# Reading an antibody interface with a bacterial monooxygenase

The surface this antibody covers runs from a helical stretch, through a loop, onto a neighbouring strand, mixing charged and hydrophobic side chains with exposed backbone. It belongs to the antibiotic biosynthesis monooxygenase of Candidatus Aeolococcus gillhamiae.

Target sequence: MAVAFLFEAEGADGSQYDEVMRGIGRAELDSDTPEGIISHIAGPTATGWRVVDVWESEEQAGRFYGSESFQKAASILPAMQQHSWQLHRLETYKAVRATGA

Starting antibody Fv: VH: QVQLVESGPEMRKPGESLKISCKTSGYSFTDHMIAWVRQLPGKGLQWMGIIDPDDGYTRYHPSVQGHVTMSTDSSLTTAYLQWSSLKASDTGIYYCARVVHDDEFNFYFDSWGQGTLVTVSS VL: DIQLTQSPDSLAVSLGERATINCKSSQSLSYSLAGKYYLAWYQHKSGQPPKLLFFWASTRYSGVSDRFSGSGSGTDFTLTIDNLQAEDVALYYCQHIQFLKYNFGQGTKLEIK

In silico complex, binder last:
Amino acid sequence: MAVAFLFEAEGADGSQYDEVMRGIGRAELDSDTPEGIISHIAGPTATGWRVVDVWESEEQAGRFYGSESFQKAASILPAMQQHSWQLHRLETYKAVRATGA
Amino acid sequence: QVQLVESGPEMRKPGESLKISCKTSGYSFTDHMIAWVRQLPGKGLQWMGIIDPDDGYTRYHPSVQGHVTMSTDSSLTTAYLQWSSLKASDTGIYYCARVVHDDEFNFYFDSWGQGTLVTVSS
Amino acid sequence: DIQLTQSPDSLAVSLGERATINCKSSQSLSYSLAGKYYLAWYQHKSGQPPKLLFFWASTRYSGVSDRFSGSGSGTDFTLTIDNLQAEDVALYYCQHIQFLKYNFGQGTKLEIK
Repeated sequence: MAVAFLFEAEGADGSQYDEVMRGIGRAELDSDTPEGIISHIAGPTATGWRVVDVWESEEQAGRFYGSESFQKAASILPAMQQHSWQLHRLETYKAVRATGA
Repeated sequence: QVQLVESGPEMRKPGESLKISCKTSGYSFTDHMIAWVRQLPGKGLQWMGIIDPDDGYTRYHPSVQGHVTMSTDSSLTTAYLQWSSLKASDTGIYYCARVVHDDEFNFYFDSWGQGTLVTVSS
Repeated sequence: DIQLTQSPDSLAVSLGERATINCKSSQSLSYSLAGKYYLAWYQHKSGQPPKLLFFWASTRYSGVSDRFSGSGSGTDFTLTIDNLQAEDVALYYCQHIQFLKYNFGQGTKLEIK
């Protein structure tokens, strides 16, 4: 069953996010995607940074987030609040892959 | 079986250098990171940093960044903590610990050294 | 960063009675729908290294007595010691690790009344 993860980091910014993505080999769109990820969206909030990931399973998410490569890359970030929930419904109407500005 | 044995107590004056050690046994040294934790007089446990003997990765607490250096020697299965110039405020007990984790981001310290008492006074 | 505040700072409990130590975090430690919480407990006896008691808030580490239990959710966690014994006199710490940064609570001193 698909699961969503919300990550929020107060005080984080886009340059830190870009550095994390480089550290795990995902600086370019669709490069080196983790097994089981369905979607990844990221952007600024009024006070920090937000990421929403959707996974095929919680097990696949856990293997990625627990990995040493992710943990080391993410170590530059401030503390993150995280939440997860099981998806009741997932629909995609247009497939857009973009780096926002 | 898993053991971390730290070097003995040290007495130094401010400005002197010091390198203390944490000898490990009972597991594959490069499979686990080593954490350093200190306890200053009248204070609780404070994290100092973490080192991965496999690739040399380090992360320091901001309060000790630039003041201490962590290193390892895989041939001796030993982790080190060193100061180039000690301060009186460095007086305390210094622990090393083995870091373990599972697939879901949970890191914890399952084995600890006995601690090294470092005394820095004039 | 996440702050962990323990209460009380110290307590004295009679032999055979129950000791209760609380840990409160500045934000939720919830990770998953399975009710997992990124919190560990350690015991630190005078003259000995710290010893792991619990991880995932409530999962007992190998060799830890059944008299100890860990519980809690969200931001509020509890370590309970039943049938208190003299050897339980120690400092107790909660801990949270995120992105290889590991924060301890300030510690709780447990004494025999």

All structures here are computed, and the binding effects estimated from them have not been tested in the laboratory. Numbering is sequential along each chain and follows no antibody scheme. Each variant is built on and compared with the current lead, initially the starting design.

## 1. Heavy-chain Y57F + F105S

What happens when one aromatic residue loses its hydroxyl and another becomes serine?

Result: Predicted binding is stronger, and this variant becomes the current lead. Heavy-chain F57 still rests against target K72 but gives up the hydrogen bond to target S75. Heavy-chain S105 trades packing on target Y65 and G66 for a hydrogen bond to the G66 backbone. A small polar group may suit that exposed backbone, though either replacement could be responsible.

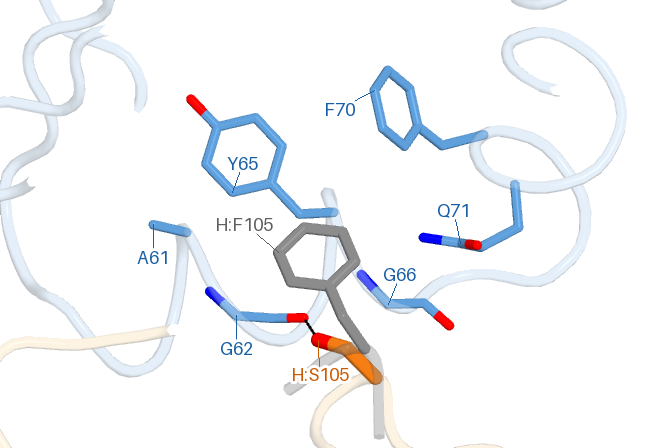
Heavy-chain F105S near target Y65 and G66, with the old side chain gray, the new one orange and target residues blue. Here and below, any dashes link polar atoms that lie close in one sampled model; a bond that most other predictions lack is treated as absent in the text.

## 2. Heavy-chain D55E + F107R

How does the helical stretch respond to a longer acid and a new positive charge?

Result: Predicted affinity is essentially unchanged, so the current lead stays. Heavy-chain E55 preserves the salt bridge to target K72. Heavy-chain R107 still meets target Q71 and hydrogen-bonds to the G66 backbone, but lacks phenylalanine's contact with E68. These changes may offset each other.

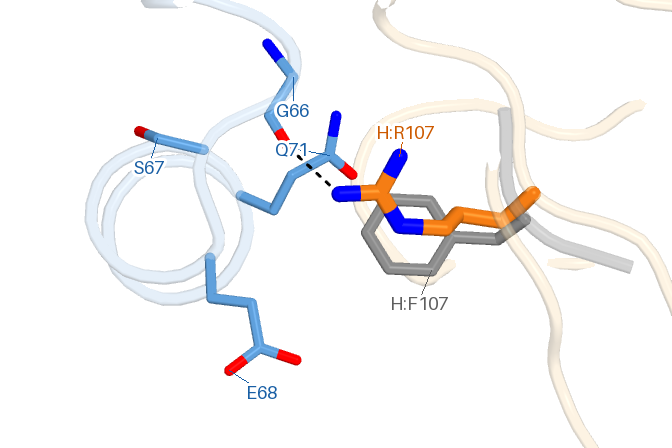
Heavy-chain F107R beside target G66, E68 and Q71.

## 3. Heavy-chain F107Y + light-chain L33F

What do an added hydroxyl and an added ring bring?

Result: The pair is predicted to stabilize the complex and is carried forward. Light-chain F33 keeps leucine's contacts with target W85 and Q86, adds V3 and S84, and makes its backbone hydrogen bond to S84 instead of E58. Heavy-chain Y107 bonds to the target G66 backbone while staying against Q71. Broader coverage of the strands plausibly helps, but neither replacement is tested alone.

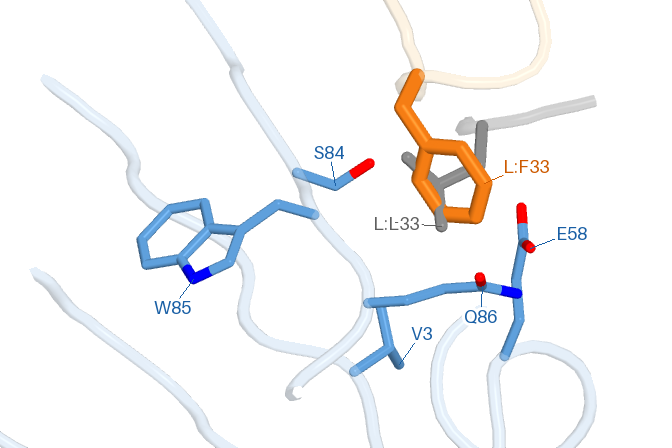
Light-chain L33F among target V3, S84, W85 and Q86.

## 4. Light-chain Y31H + L100I

Do a smaller ring and a shifted branch point matter?

Result: Predicted affinity decreases sharply, and the variant is dropped. Light-chain Y31 lies against target F5 and makes a backbone hydrogen bond to Q82, whereas histidine only grazes Q82. Light-chain I100 exchanges target K72 for S75 and loses the backbone hydrogen bond to Q71. Both chemically modest changes therefore remove specific contacts.

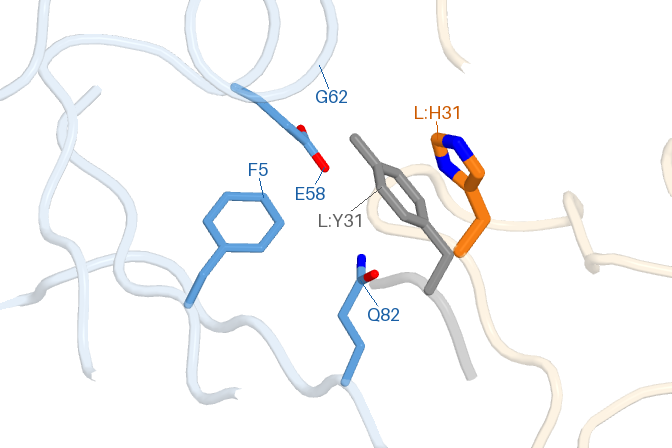
Light-chain Y31H with target F5 and Q82.

## 5. Light-chain S32Q + Y38N

What follows from placing two amides in CDR-L1?

Result: The predicted effect is negative, so neither is kept. Light-chain S32 hydrogen-bonds to target E58, while glutamine merely brushes Q82. Light-chain Y38 both touches and hydrogen-bonds to target Q82, but asparagine finds no lasting partner. Amides can form such bonds, so reach and geometry are the likely problems.

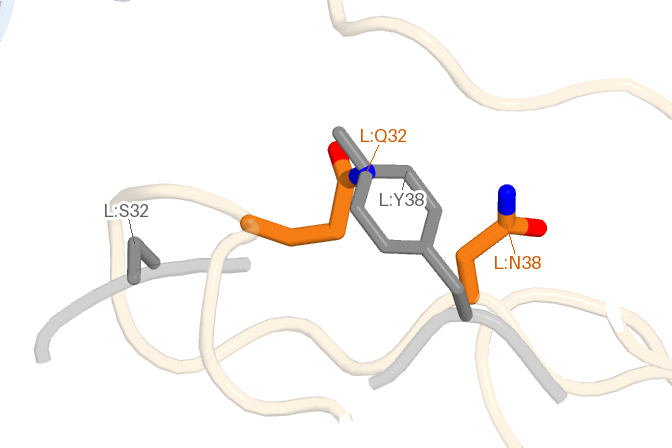
Light-chain S32Q + Y38N, with the old binder laid onto the new pose and no target residue near enough to draw.

## 6. Heavy-chain H101S + light-chain Q98W

What if one side chain shrinks while another becomes tryptophan?

Result: Predicted binding is weaker, and the current lead stands. Light-chain Q98 hydrogen-bonds to target Q82 and the M80 backbone; tryptophan instead leans on Y65 and Q71. Heavy-chain position 101 loses only a glancing contact with target G66. The new packing probably does not repay the lost polar bonds.

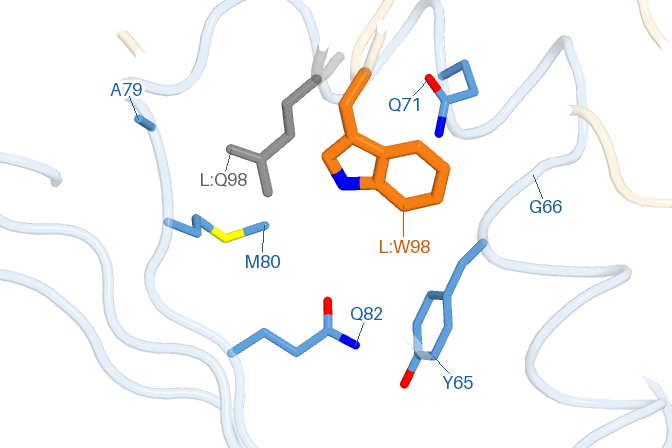
Light-chain Q98W amid target Y65, Q71, M80 and Q82.

## 7. Light-chain Y38F + F99Y

What comes of removing a hydroxyl from one ring and adding one to another?

Result: The exchange is predicted to destabilize the complex and is set aside. Light-chain F38 loses tyrosine's hold on target Q82. Light-chain Y99 retains target F70, A74 and M80, but trades packing on L77 for Q71 and S75. The missing hydrogen bond may be the cost, as may a hydroxyl near a hydrophobic patch.

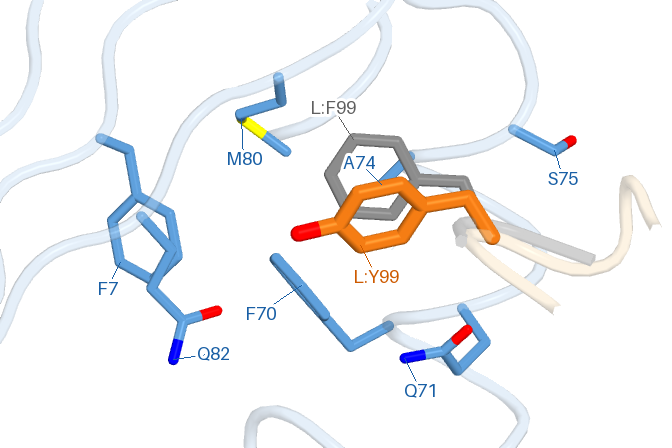
Light-chain F99Y beside target F70, A74 and M80.

## 8. Light-chain Y31N + L100I

How does the same isoleucine fare when paired with asparagine?

Result: Predicted binding is much weaker, leaving the current lead in place. Light-chain N31 loses the contact with target F5 and the backbone bond to Q82, and light-chain I100 again lacks its bond to target Q71. Because variant 4 shares this isoleucine, its effect cannot be separated from losing the tyrosine.

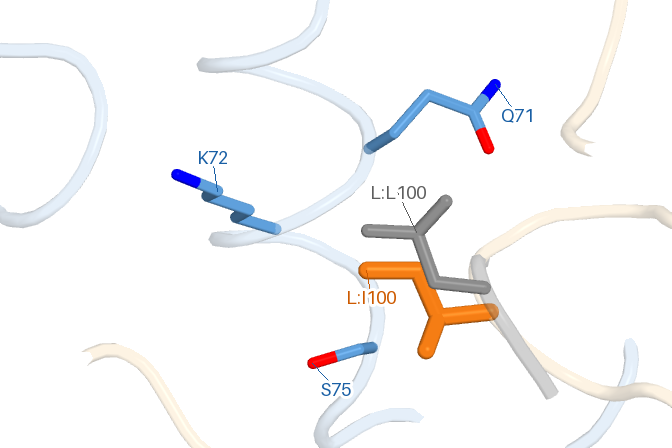
Light-chain L100I with target Q71, K72 and S75.

## 9. Heavy-chain S105Y + light-chain K101R

What do larger side chains do in both CDR3 loops?

Result: Predicted affinity decreases, and both are discarded. Heavy-chain Y105 settles against target G62, R63 and G66, where serine in the current lead only skims the surface. Light-chain R101 repeats lysine's hydrogen bonds to the backbone of target S75 and L77. These contacts do not explain the decline.

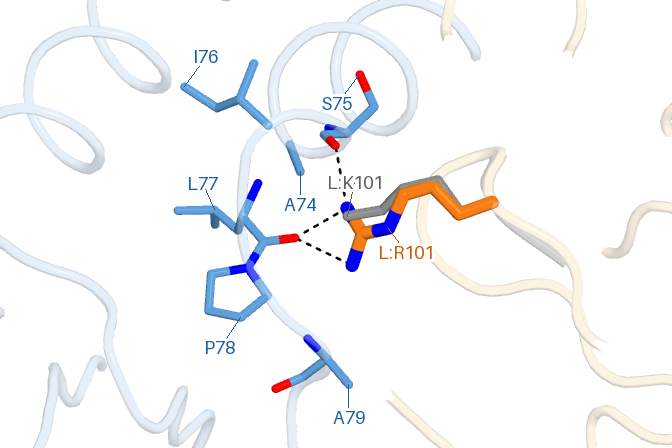
Light-chain K101R near target S75 and L77.

## 10. Heavy-chain F57L + light-chain Q27R

What if a ring becomes aliphatic and an amide becomes charged?

Result: The predicted effect is negative, so the current lead remains. Heavy-chain L57 still meets target K72, and light-chain R27 still meets target Q81. Elsewhere, light-chain Y31 leaves target F5, and light-chain F33 and Y38 lose hydrogen bonds, suggesting an indirect cost in CDR-L1.

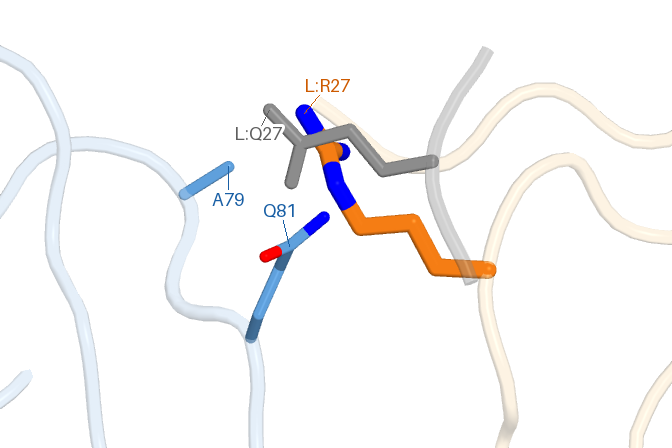
Light-chain Q27R next to target A79 and Q81.

## 11. Heavy-chain Y107T + light-chain S28Y

What happens when one chain gives up a tyrosine and the other gains one?

Result: The predicted effect is about neutral, and the variant is not adopted. Heavy-chain T107 loses the bond to target G66 and scarcely reaches Q71. Light-chain Y28 turns a faint contact with target Q81 into a backbone hydrogen bond. Either this compensates, or the heavy-chain tyrosine contributes little.

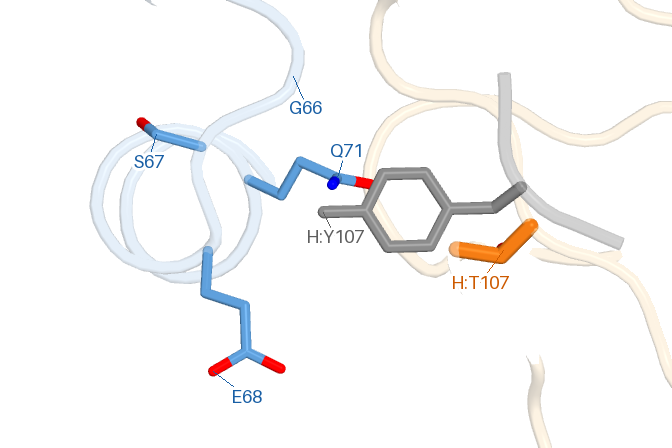
Heavy-chain Y107T alongside target G66, E68 and Q71.

## 12. Light-chain F33I + F99N

How does the interface respond to replacing two phenylalanines?

Result: This variant is predicted to destabilize the complex and goes no further. Light-chain I33 loses target V3, S84, W85 and Q86, only just reaching E58. Light-chain N99 gains a bond to the target A74 backbone but leaves F70, L77 and M80. Lost hydrophobic burial at either site is a likely cause.

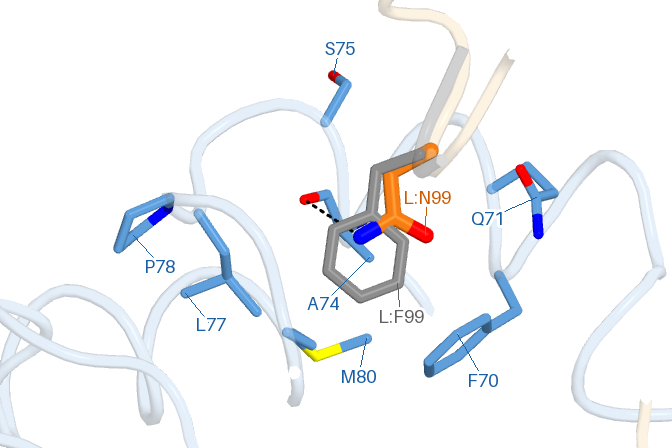
Light-chain F99N among target F70, A74, L77 and M80.

## 13. Heavy-chain N106I + light-chain A34S

Do replacements matter at two positions with no stable target contact?

Result: Predicted affinity increases, making this the current lead. Light-chain S34 gains a hydrogen bond to target E58, which alanine's methyl group cannot form. Heavy-chain I106 still has no lasting contact, although neighbouring heavy-chain Y107 now engages target E68. The serine offers the more direct explanation, but the isoleucine could help by shaping its loop.

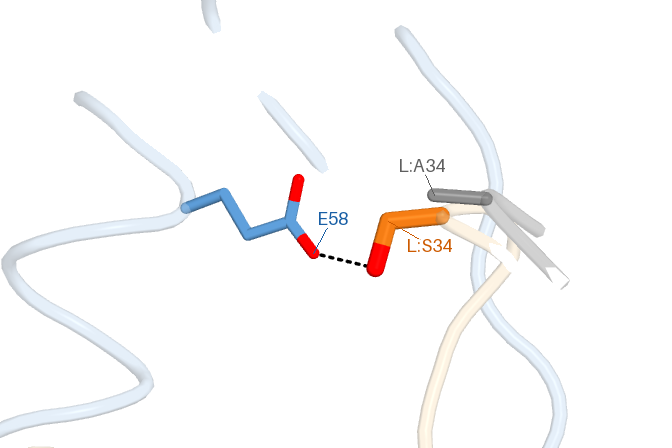
Light-chain A34S with target E58.

## 14. Heavy-chain F57Q + light-chain Q27V

What if a hydrophobic position turns polar and a polar one turns hydrophobic?

Result: The predicted effect is strongly negative, and neither is retained. Heavy-chain Q57 hardly touches target K72, while light-chain V27 keeps the contact with target Q81. Heavy-chain Y107 also lets go of target E68. Losing a ring against lysine's hydrocarbon stem may contribute, but, as in variant 10, both positions change together.

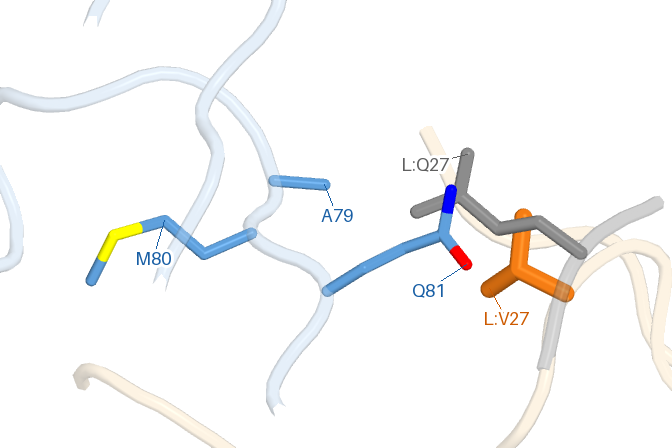
Light-chain Q27V near target A79, M80 and Q81.

## 15. Heavy-chain D52L + R59S

What does removing two charges from CDR-H2 do?

Result: Predicted binding is weaker, so the current lead holds. Heavy-chain L52 removes a like charge near target E68 and rests on E68 and K72, but sacrifices the K72 salt bridge. Heavy-chain S59 loses arginine's hydrogen bond to target S75 and its contact with I76. These losses apparently outweigh any relief from repulsion.

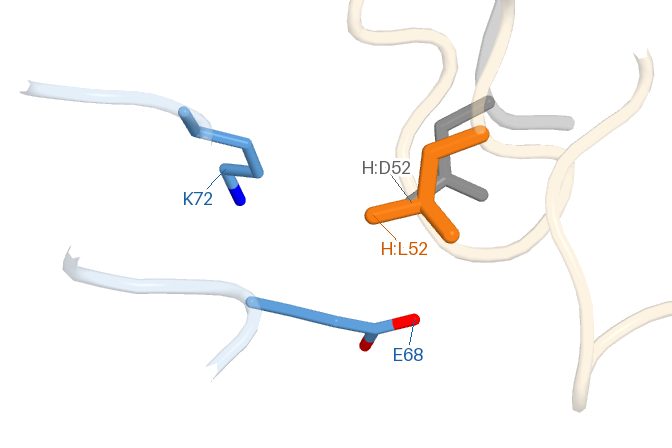
Heavy-chain D52L beside target E68 and K72.

## The final design and what this target wants

Variant 13 is the best overall, with much stronger predicted binding than the start. It carries heavy-chain Y57F + F105S + N106I + F107Y and light-chain L33F + A34S.

Final sequence: VH: QVQLVESGPEMRKPGESLKISCKTSGYSFTDHMIAWVRQLPGKGLQWMGIIDPDDGFTRYHPSVQGHVTMSTDSSLTTAYLQWSSLKASDTGIYYCARVVHDDESIYYFDSWGQGTLVTVSS VL: DIQLTQSPDSLAVSLGERATINCKSSQSLSYSFSGKYYLAWYQHKSGQPPKLLFFWASTRYSGVSDRFSGSGSGTDFTLTIDNLQAEDVALYYCQHIQFLKYNFGQGTKLEIK

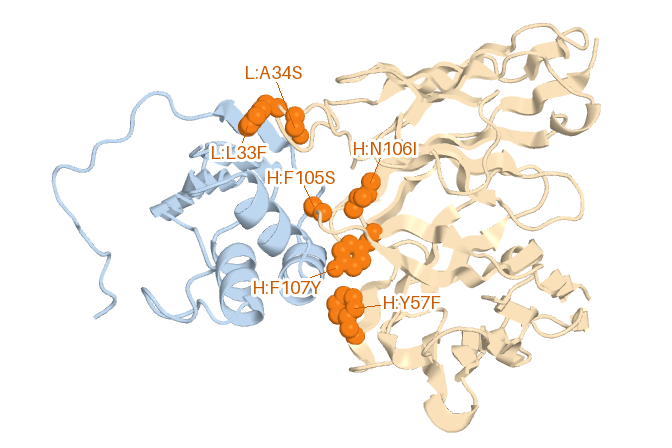
The whole final complex, with the target pale blue, the binder pale orange and side chains that differ from the start as orange spheres.

On the strand side, the predictions favor aromatic coverage: light-chain Y31 against target F5, and light-chain F33 across target V3, S84, W85 and Q86. Nearby they favor well-placed polar groups, with light-chain S32 and S34 bonding to target E58, and light-chain Y38 and Q98 to target Q82. Light-chain F99 supplies a nonpolar ring for target F70, A74 and M80.

On the helical side, the favored design surrounds target K72 with two acids and a ring, heavy-chain D52, D55 and F57, together with light-chain L100. It keeps heavy-chain R59 for target S75 and a small side chain at heavy-chain 105, while heavy-chain 107 appears more tolerant.

Since replacements come in pairs, single-position preferences remain inferences. The predictions most strongly disfavor replacing light-chain Y31 together with L100, and combining heavy-chain F57Q with light-chain Q27V. They also weigh against trading established hydrogen bonds or salt bridges for bulk alone.